# A nanobody against Hfq

The target is the RNA-binding protein Hfq from Armatimonadota, possibly a single domain of it: MNKSPLNLQDMFLNQVRKENIGVTIYLIGGVQLRGHVRGFDAFTILLESVGKPTQLVYKHAVTSIVPARPVPNFYSEVHRELSGEKLEREQQPASTTTSQS

The starting binder is a 122-residue nanobody: QVQLVESGGGSAQPGGSLRLSCAVSGSLHNALAYGWFRQAPGKQRELVARIIAGVGETNYADSVKGRFTISRDNGWNTVYLQSNSLKPEDSAVYYCNVVFLRFNGPPLKDYWGQGTQVTVSS

A model of the two together, with the target as the first chain:
């Protein structure tokens, strides 16, 4: 990277926080949390949910976060990351991956 | 969670066409991109075409530009590859791919289908 690496995770979190877009957070083990991102740091996400205490969610325990609607100013960054910067994730050219489960 | 099933492969003559389909099931709301890759015997798997979620921006390998078109249905339940003007060099196993944003490891997680064979006679 000839500049600071793009951090898609933090960009996503910042955009959903800034635009007040509701999210569903999927945790390891299948637990789902719904709410709004109110803050985050390198290790944690602060999630506010109606009728529940605000939760501190560890990023390590999160598998995915699904926004309630498309996140503005995010998908152009995805395009740049996938098109111009090769992350070291394209390492399975000959390997078969599981599509079942 | 996510399952990808390719179809539409088969044999074609040079100059012919095939339409590949990839049925995508599971959690589709957090997908970032959908793609088609291919792998010929003795070669590395290579990107053929990609479509980005959201506005649907596309990217193609130089070897297929103008001949192949990636598209999808309105619900992103099926992703297509229209493969026109086929050449023997297009013969390969074609794999469907979807990329998700992951938070508990490297930011991009790939899911792959089982593949569908495309054979263009020489």
């Amino acid at each position: 990277m000839n500049k600071s690496p793009l951090n898609l995770q933090d960009m996503f979190l910042n955009q959903v926080r800034k635009e007040n877009i509701g999210v569903t957070i999927y945790l390891i083990g299948g637990v789902q949390l719904r709410g709004h991102v109110r803050g985050f740091d390198a290790f944690t996400i602060l999630l506010e949910s109606v009728g529940k205490p605000t939760q501190l969610v560890y990023k390590h325990a999160v598998t995915s976060i699904v926004p309630a609607r498309p996140v503005p100013n995010f998908y152009s960054e995805v395009h740049r990351e996938l098109s111009g910067e090769k992350l070291e994730r394209e390492q399975q050219p000959a390997s078969t991956t599981t599509s079942q489960s | 969670q996510v399952q990808l099933v390719e179809s539409g492969g088969g044999s074609a003559q040079p100059g012919g066409s095939l339409r590949l389909s990839c049925a995508v099931s599971g959690s589709l709301h957090n997908a970032l991109a959908y793609g088609w890759f291919r792998q010929a015997p003795g070669k590395q798997r290579e990107l053929v075409a990609r479509i980005i979620a959201g506005v649907g921006e596309t990217n193609y390998a130089d070897s297929v530009k103008g001949r192949f078109t990636i598209s999808r249905d309105n619900g992103w339940n099926t992703v297509y590859l229209q493969s026109n003007s086929l050449k023997p060099e297009d013969s390969a196993v074609y794999y469907c791919n979807v990329v998700f944003l992951r938070f508990n490891g490297p930011p991009l997680k790939d899911y792959w289908g089982q593949g569908t064979q495309v054979t263009v006679s020489s």

The binder's CDR3 lies against target helix residues Leu8, Gln9, Phe12 and Leu13 and the stretch from His60 to Ile65. CDR1 and CDR2 reach target Val66 and a helical surface running from Phe74 to Leu82. Numbering is sequential along each chain, without an antibody numbering scheme.

All structures and binding effects here are computed, not measured, and may be mistaken. Each design makes replacements in the binder and is compared with the incumbent, the best design so far.

## The rim and the CDR3 tip

The first design combines N59G and P106N. Asn59 in CDR2 only grazes target His79 and Ser83, and Pro106 in CDR3 grazes target Gln9. By the model, the design is far less likely to bind and is set aside. It has no reliable pose, which such faint contacts do not explain. Adding glycine and removing proline may loosen the loops.

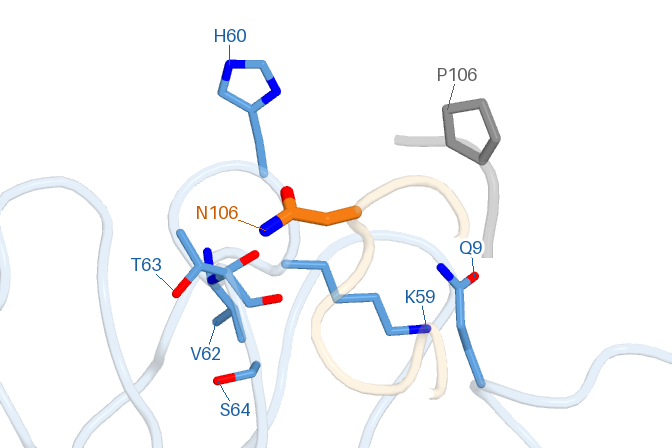
P106N laid onto the incumbent's pose near target Gln9, His60 and Val62, with the old side chain gray, the new one orange and target residues blue. Only one of the repeated predictions is pictured each time, with dashes for its possible hydrogen bonds; the text goes by what most predictions agree on, which may be fewer bonds.

Next come I52V and N104G. Ile52 rests on target Val78 and His79, while Asn104 contacts target His60, Val62 and Thr63 and shares a backbone hydrogen bond with Val62. The modelled likelihood of binding is about unchanged, so the incumbent stays. In a shifted pose, Val52 keeps the old contacts and adds target Tyr75, whereas Gly104 hardly engages. Binder Glu57 loses its hydrogen bond to target His79, and binder Leu108 gains a backbone bond to target Glu90. Gains and losses may cancel.

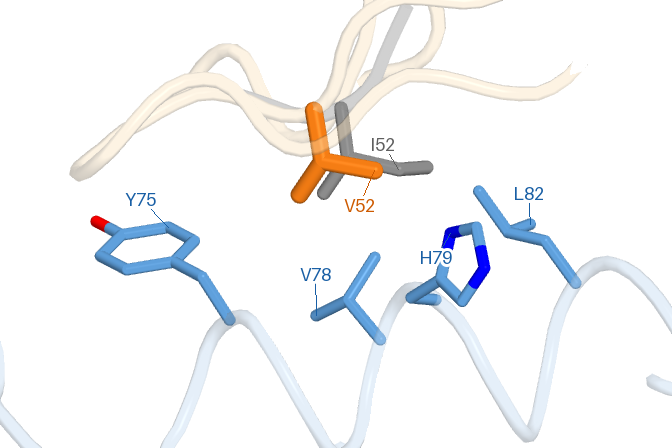
I52V beside target Tyr75, Val78, His79 and Leu82.

## The helical surfaces

E57V and L101R alter both sides of the site. Glu57 lies against target His79 and hydrogen-bonds to it; Leu101 nestles against target Leu8, Gln9 and Phe12. The model finds this design much less likely to bind, and it is dropped without a credible pose. A charged arginine probably suits that largely nonpolar patch poorly, though the loss of Glu57 may contribute.

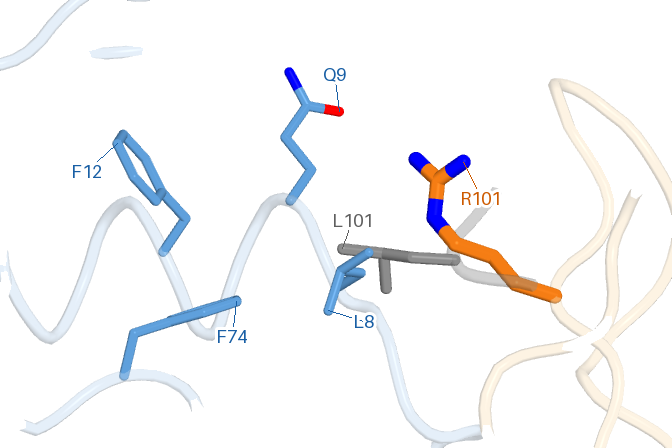
L101R among target Leu8, Gln9, Phe12 and Phe74.

L32N is paired with G54D. Leu32 in CDR1 sits on target Phe74 and Val78, and Gly54 in CDR2 brushes target Tyr75. Binding becomes far less likely in the model, and neither replacement is kept. No dependable pose emerges. Both bring polar groups toward hydrophobic side chains, where they would presumably shed water without finding good partners.

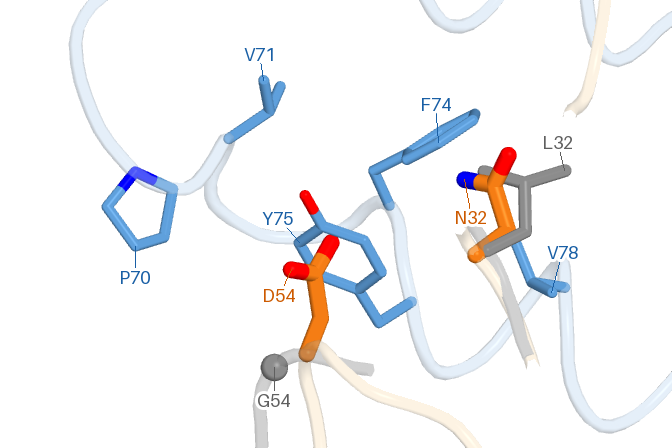
L32N and G54D laid onto the incumbent's pose near target Phe74, Tyr75 and Val78.

The following design carries A53D and L101A. Ala53 contacts target Tyr75, and Leu101 covers the target patch around Leu8 and Phe12. This pair is also much less likely to bind, by the model, and is discarded with its pose unresolved. Alanine may leave that patch underfilled, while aspartate puts a charge against an aromatic ring.

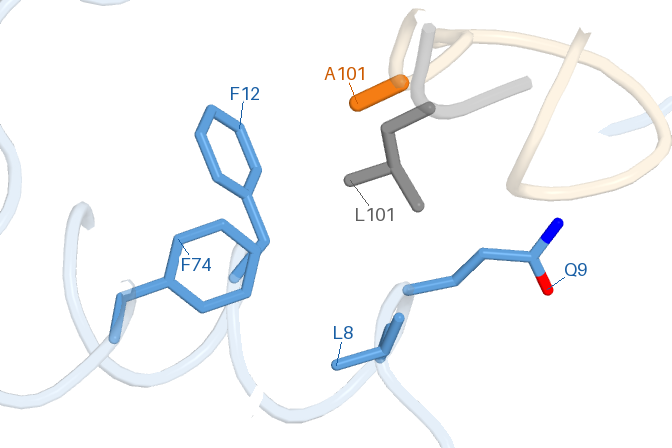
L101A laid onto the incumbent's pose beside target Leu8, Gln9 and Phe12.

G54W comes with D110E. Gly54 has only its faint contact with target Tyr75, and Asp110 has no lasting contact. The model rates this design more likely to bind, and it becomes the incumbent. Trp54 spreads over target Pro67, Arg69, Pro70 and Tyr75, while Glu110 still makes no consistent contact. The pose shifts, bringing binder Val55 onto target Tyr75 and breaking the bond from binder Glu57 to target His79. A broad ring against prolines and a tyrosine is a plausible source of the gain, although neither replacement is tested alone.

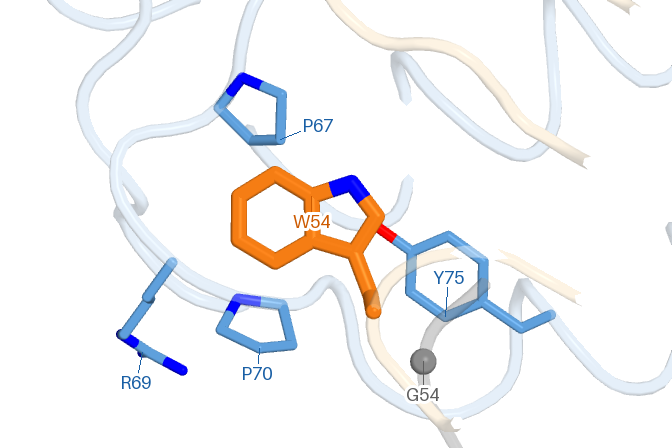
G54W with target Pro67, Arg69, Pro70 and Tyr75.

R50D is tried with L101R. Arg50 in CDR2 leans on target Leu82, and Leu101 still meets target Leu8, Gln9 and Phe12. The predicted chance of binding falls sharply, no pose can be trusted, and the incumbent holds. Aspartate reverses the charge at position 50 and lacks arginine's reach. Arg101 has now fared badly with different partners, which strengthens the suspicion that it is a poor fit.

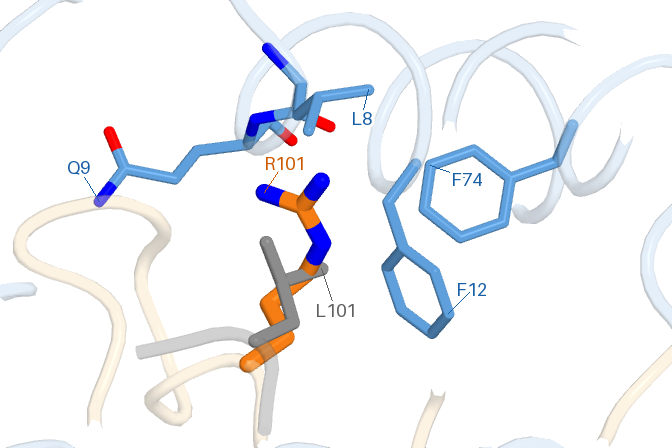
L101R laid onto the incumbent's pose near target Leu8, Phe12 and Phe74.

L32N returns alongside R50Y, replacing the leucine on target Phe74 and Val78 and the arginine on target Leu82. By the model, the result is far less likely to bind, so it is set aside. Its placement is uncertain. Asparagine again removes a nonpolar contact, and a rigid tyrosine may not follow the path of a flexible arginine.

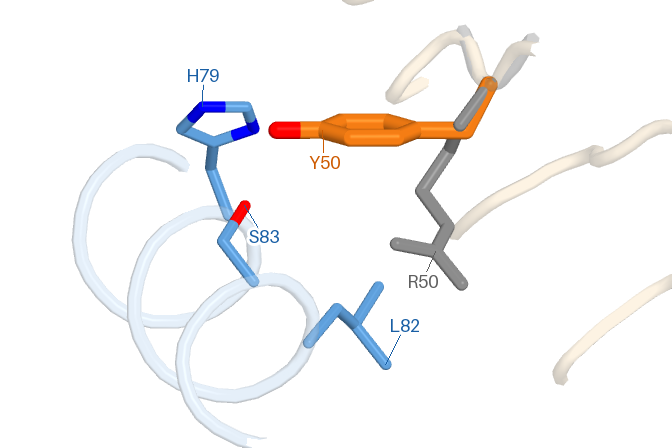
R50Y laid onto the incumbent's pose beside target His79, Leu82 and Ser83.

## The strands and the Gln9 contact

H29P and W54F replace two aromatic residues. His29 in CDR1 lies on target strand residues Tyr26 and Val66, and Trp54 covers target Pro67, Arg69, Pro70 and Tyr75. The model makes binding much less likely and settles on no pose; the design is dropped. Proline could distort CDR1, and phenylalanine offers less surface than tryptophan. Since even glycine at position 54 allowed a pose, the proline is the stronger suspect.

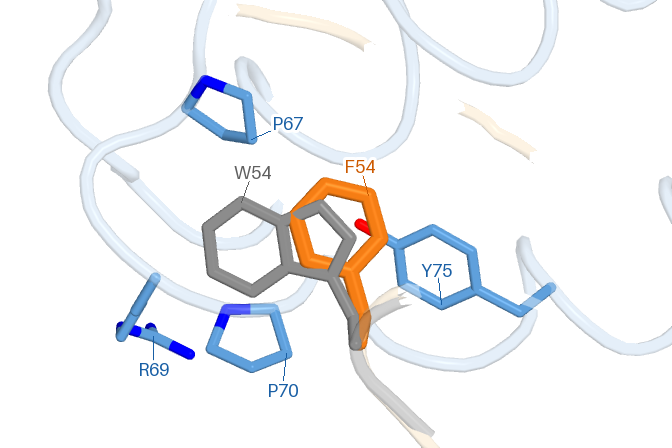
W54F laid onto the incumbent's pose near target Pro67, Arg69, Pro70 and Tyr75.

Next are N30L and F103I. Asn30 touches target Val66 and hydrogen-bonds to the backbone of target Ile65. Phe103 sits among target Gln9, Phe12, Leu13, Val62 and Ile65. This design is far less likely to bind in the model and is discarded, again lacking a reliable pose. Leucine's side chain cannot make the hydrogen bond, and isoleucine may not fill the space a flat ring occupies.

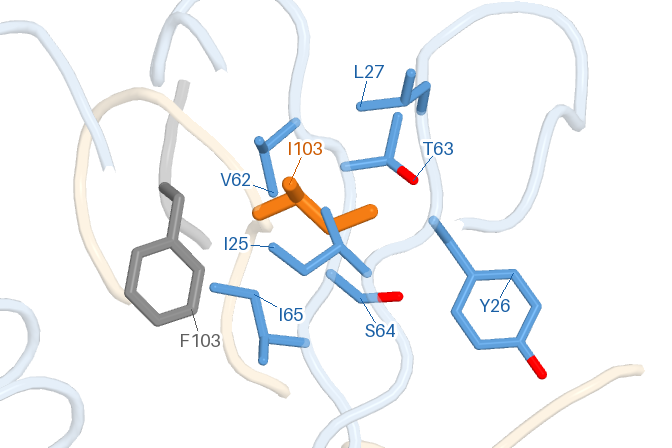
F103I laid onto the incumbent's pose near target Val62, Ser64 and Ile65.

V55T and R102T each introduce threonine. Val55 rests on target Tyr75, and Arg102 hydrogen-bonds to target Gln9 through its own backbone. The design is more likely to bind, by the model, and takes over as incumbent. Both threonines keep the earlier interactions, so the contacts do not explain the gain. The bond from position 102 evidently needs no arginine side chain.

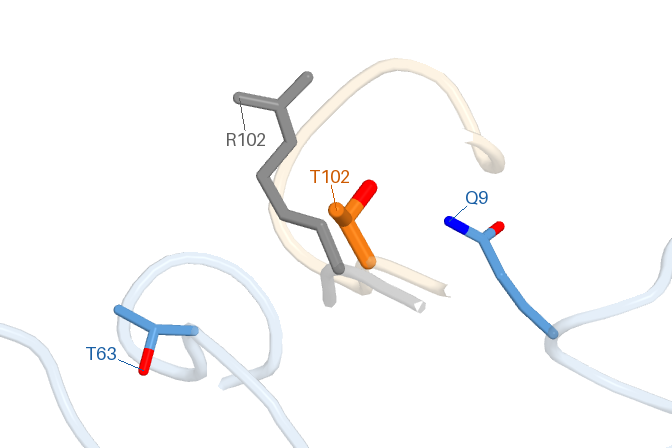
R102T beside target Gln9 and Thr63.

H29N is combined with F103L. His29 contacts target Tyr26 and Val66, and Phe103 occupies the hydrophobic site between the target's helix and strand. Modelled binding becomes much less likely, with no convincing pose, and the incumbent remains. Each replacement gives up a ring. As with isoleucine, hydrophobicity alone may be insufficient at position 103, but Asn29 could equally be responsible.

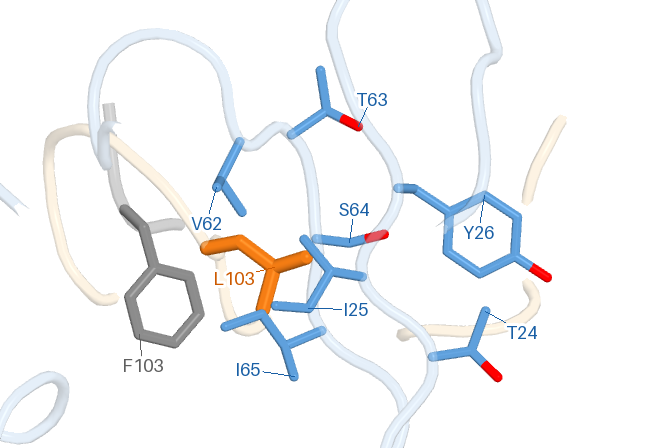
F103L laid onto the incumbent's pose near target Tyr26, Val62 and Ile65.

T102V and P107H flank the CDR3 tip. Thr102 makes the backbone bond to target Gln9, and Pro107 presses against the same residue. The model judges the pair far less likely to bind, and it is not kept. Val102 preserves the bond, His107 touches target Asn7 and Gln9, and binder Trp54 adds target Val66. However, binder Asn104 and Gly105 lose their hydrogen bonds to target Val62 and Gln9, respectively. Removing the proline may reshape the tip despite the added contacts.

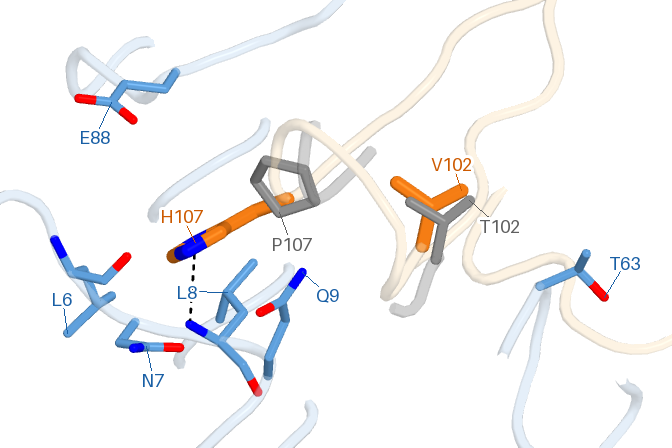
P107H and T102V near target Asn7, Gln9 and Thr63.

F103L appears again, now with P107E. Phe103 fills the target site lined by Phe12, Leu13, Val62 and Ile65, and Pro107 meets target Gln9. Once more binding is much less likely by the model, and the design is dropped. No trustworthy pose remains. A poorer fit at position 103, a looser loop or both could account for this.

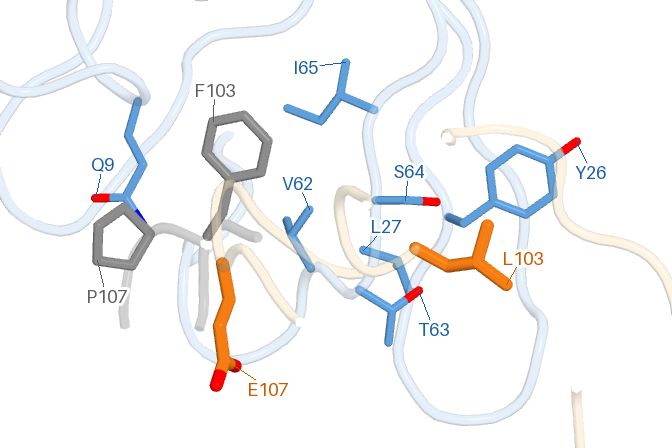
F103L and P107E laid onto the incumbent's pose near target Gln9, Val62 and Ile65.

## Around Leu82

A31L is paired with V99I. Ala31 in CDR1 has no persistent target contact, and Val99 in CDR3 touches target Leu82. The model finds this design more likely to bind, making it the new incumbent. Ile99 stays on target Leu82, and Leu31 still has no regular partner. The pose shifts so that binder His29 and Asn30 meet target Ser64, with His29 forming a hydrogen bond. Contacts from binder Asn30, Ile52 and Trp54 to target Val66, Tyr75 and Arg69, respectively, disappear. The extra bulk may help indirectly by reseating CDR1.

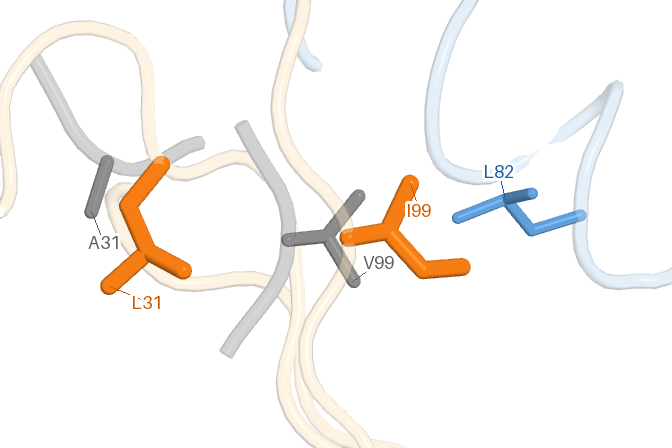
V99I and A31L, shown with target Leu82.

N59I and P106A revisit the rim. Asn59 just brushes target Ser83, and Pro106 now has no stable contact. By the model, the design is far less likely to bind and is set aside. Ile59 gains contact with target His79, Leu82 and Ser83, but the pose moves and binder Asn104 loses its hydrogen bond to the backbone of target Val62. Pro106 may be shaping CDR3, although both designs that remove it also change Asn59.

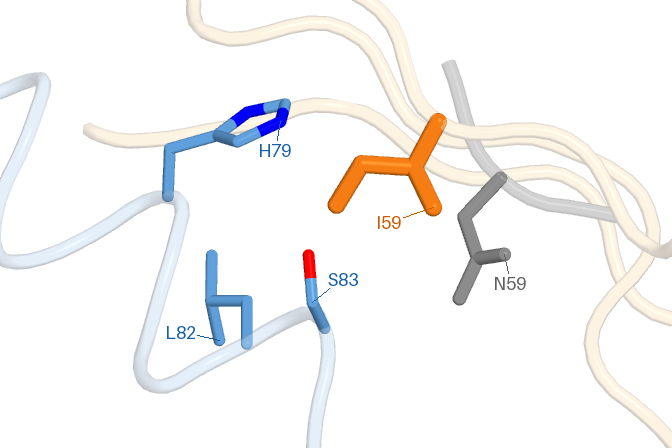
N59I beside target His79, Leu82 and Ser83.

## The whole interface

The best design carries A31L, G54W, V55T, V99I, R102T and D110E. Its predicted interface is confident, and by the model it is far more likely to bind than the starting nanobody.

Its sequence is: QVQLVESGGGSAQPGGSLRLSCAVSGSLHNLLAYGWFRQAPGKQRELVARIIAWTGETNYADSVKGRFTISRDNGWNTVYLQSNSLKPEDSAVYYCNVIFLTFNGPPLKEYWGQGTQVTVSS

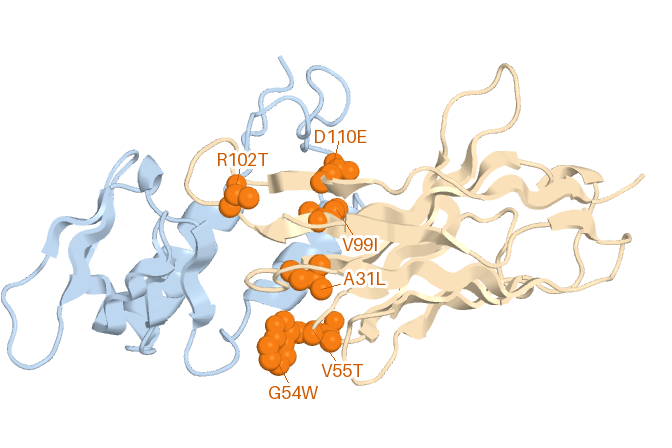
The final complex, with the target pale blue, the binder pale orange and side chains that differ from the start as orange spheres.

Because replacements come in pairs, preferences at single positions are inferences. The predictions favor hydrophobic CDR3 anchors: Leu101 against target Leu8 and Phe12, and aromatic Phe103 among target Phe12, Leu13, Val62 and Ile65. Position 102 bonds to target Gln9 through its backbone and accommodates threonine, while Pro106 and Pro107 appear to support the loop.

At the target's strand, they favor polar residues that also pack, with binder His29 bonding to target Ser64 and binder Asn30 to the backbone of target Ile65. The target's later helical surface suits binder Leu32 on Phe74 and Val78, the long Arg50 and nonpolar Ile99 on Leu82, and the broad Trp54, which lies on Pro70 and Tyr75 and hydrogen-bonds to the latter.

The predictions argue against putting charged or polar groups on the hydrophobic patches, shrinking the anchors, trading Phe103 for an aliphatic residue, and removing the CDR3 prolines, even when the change adds contacts.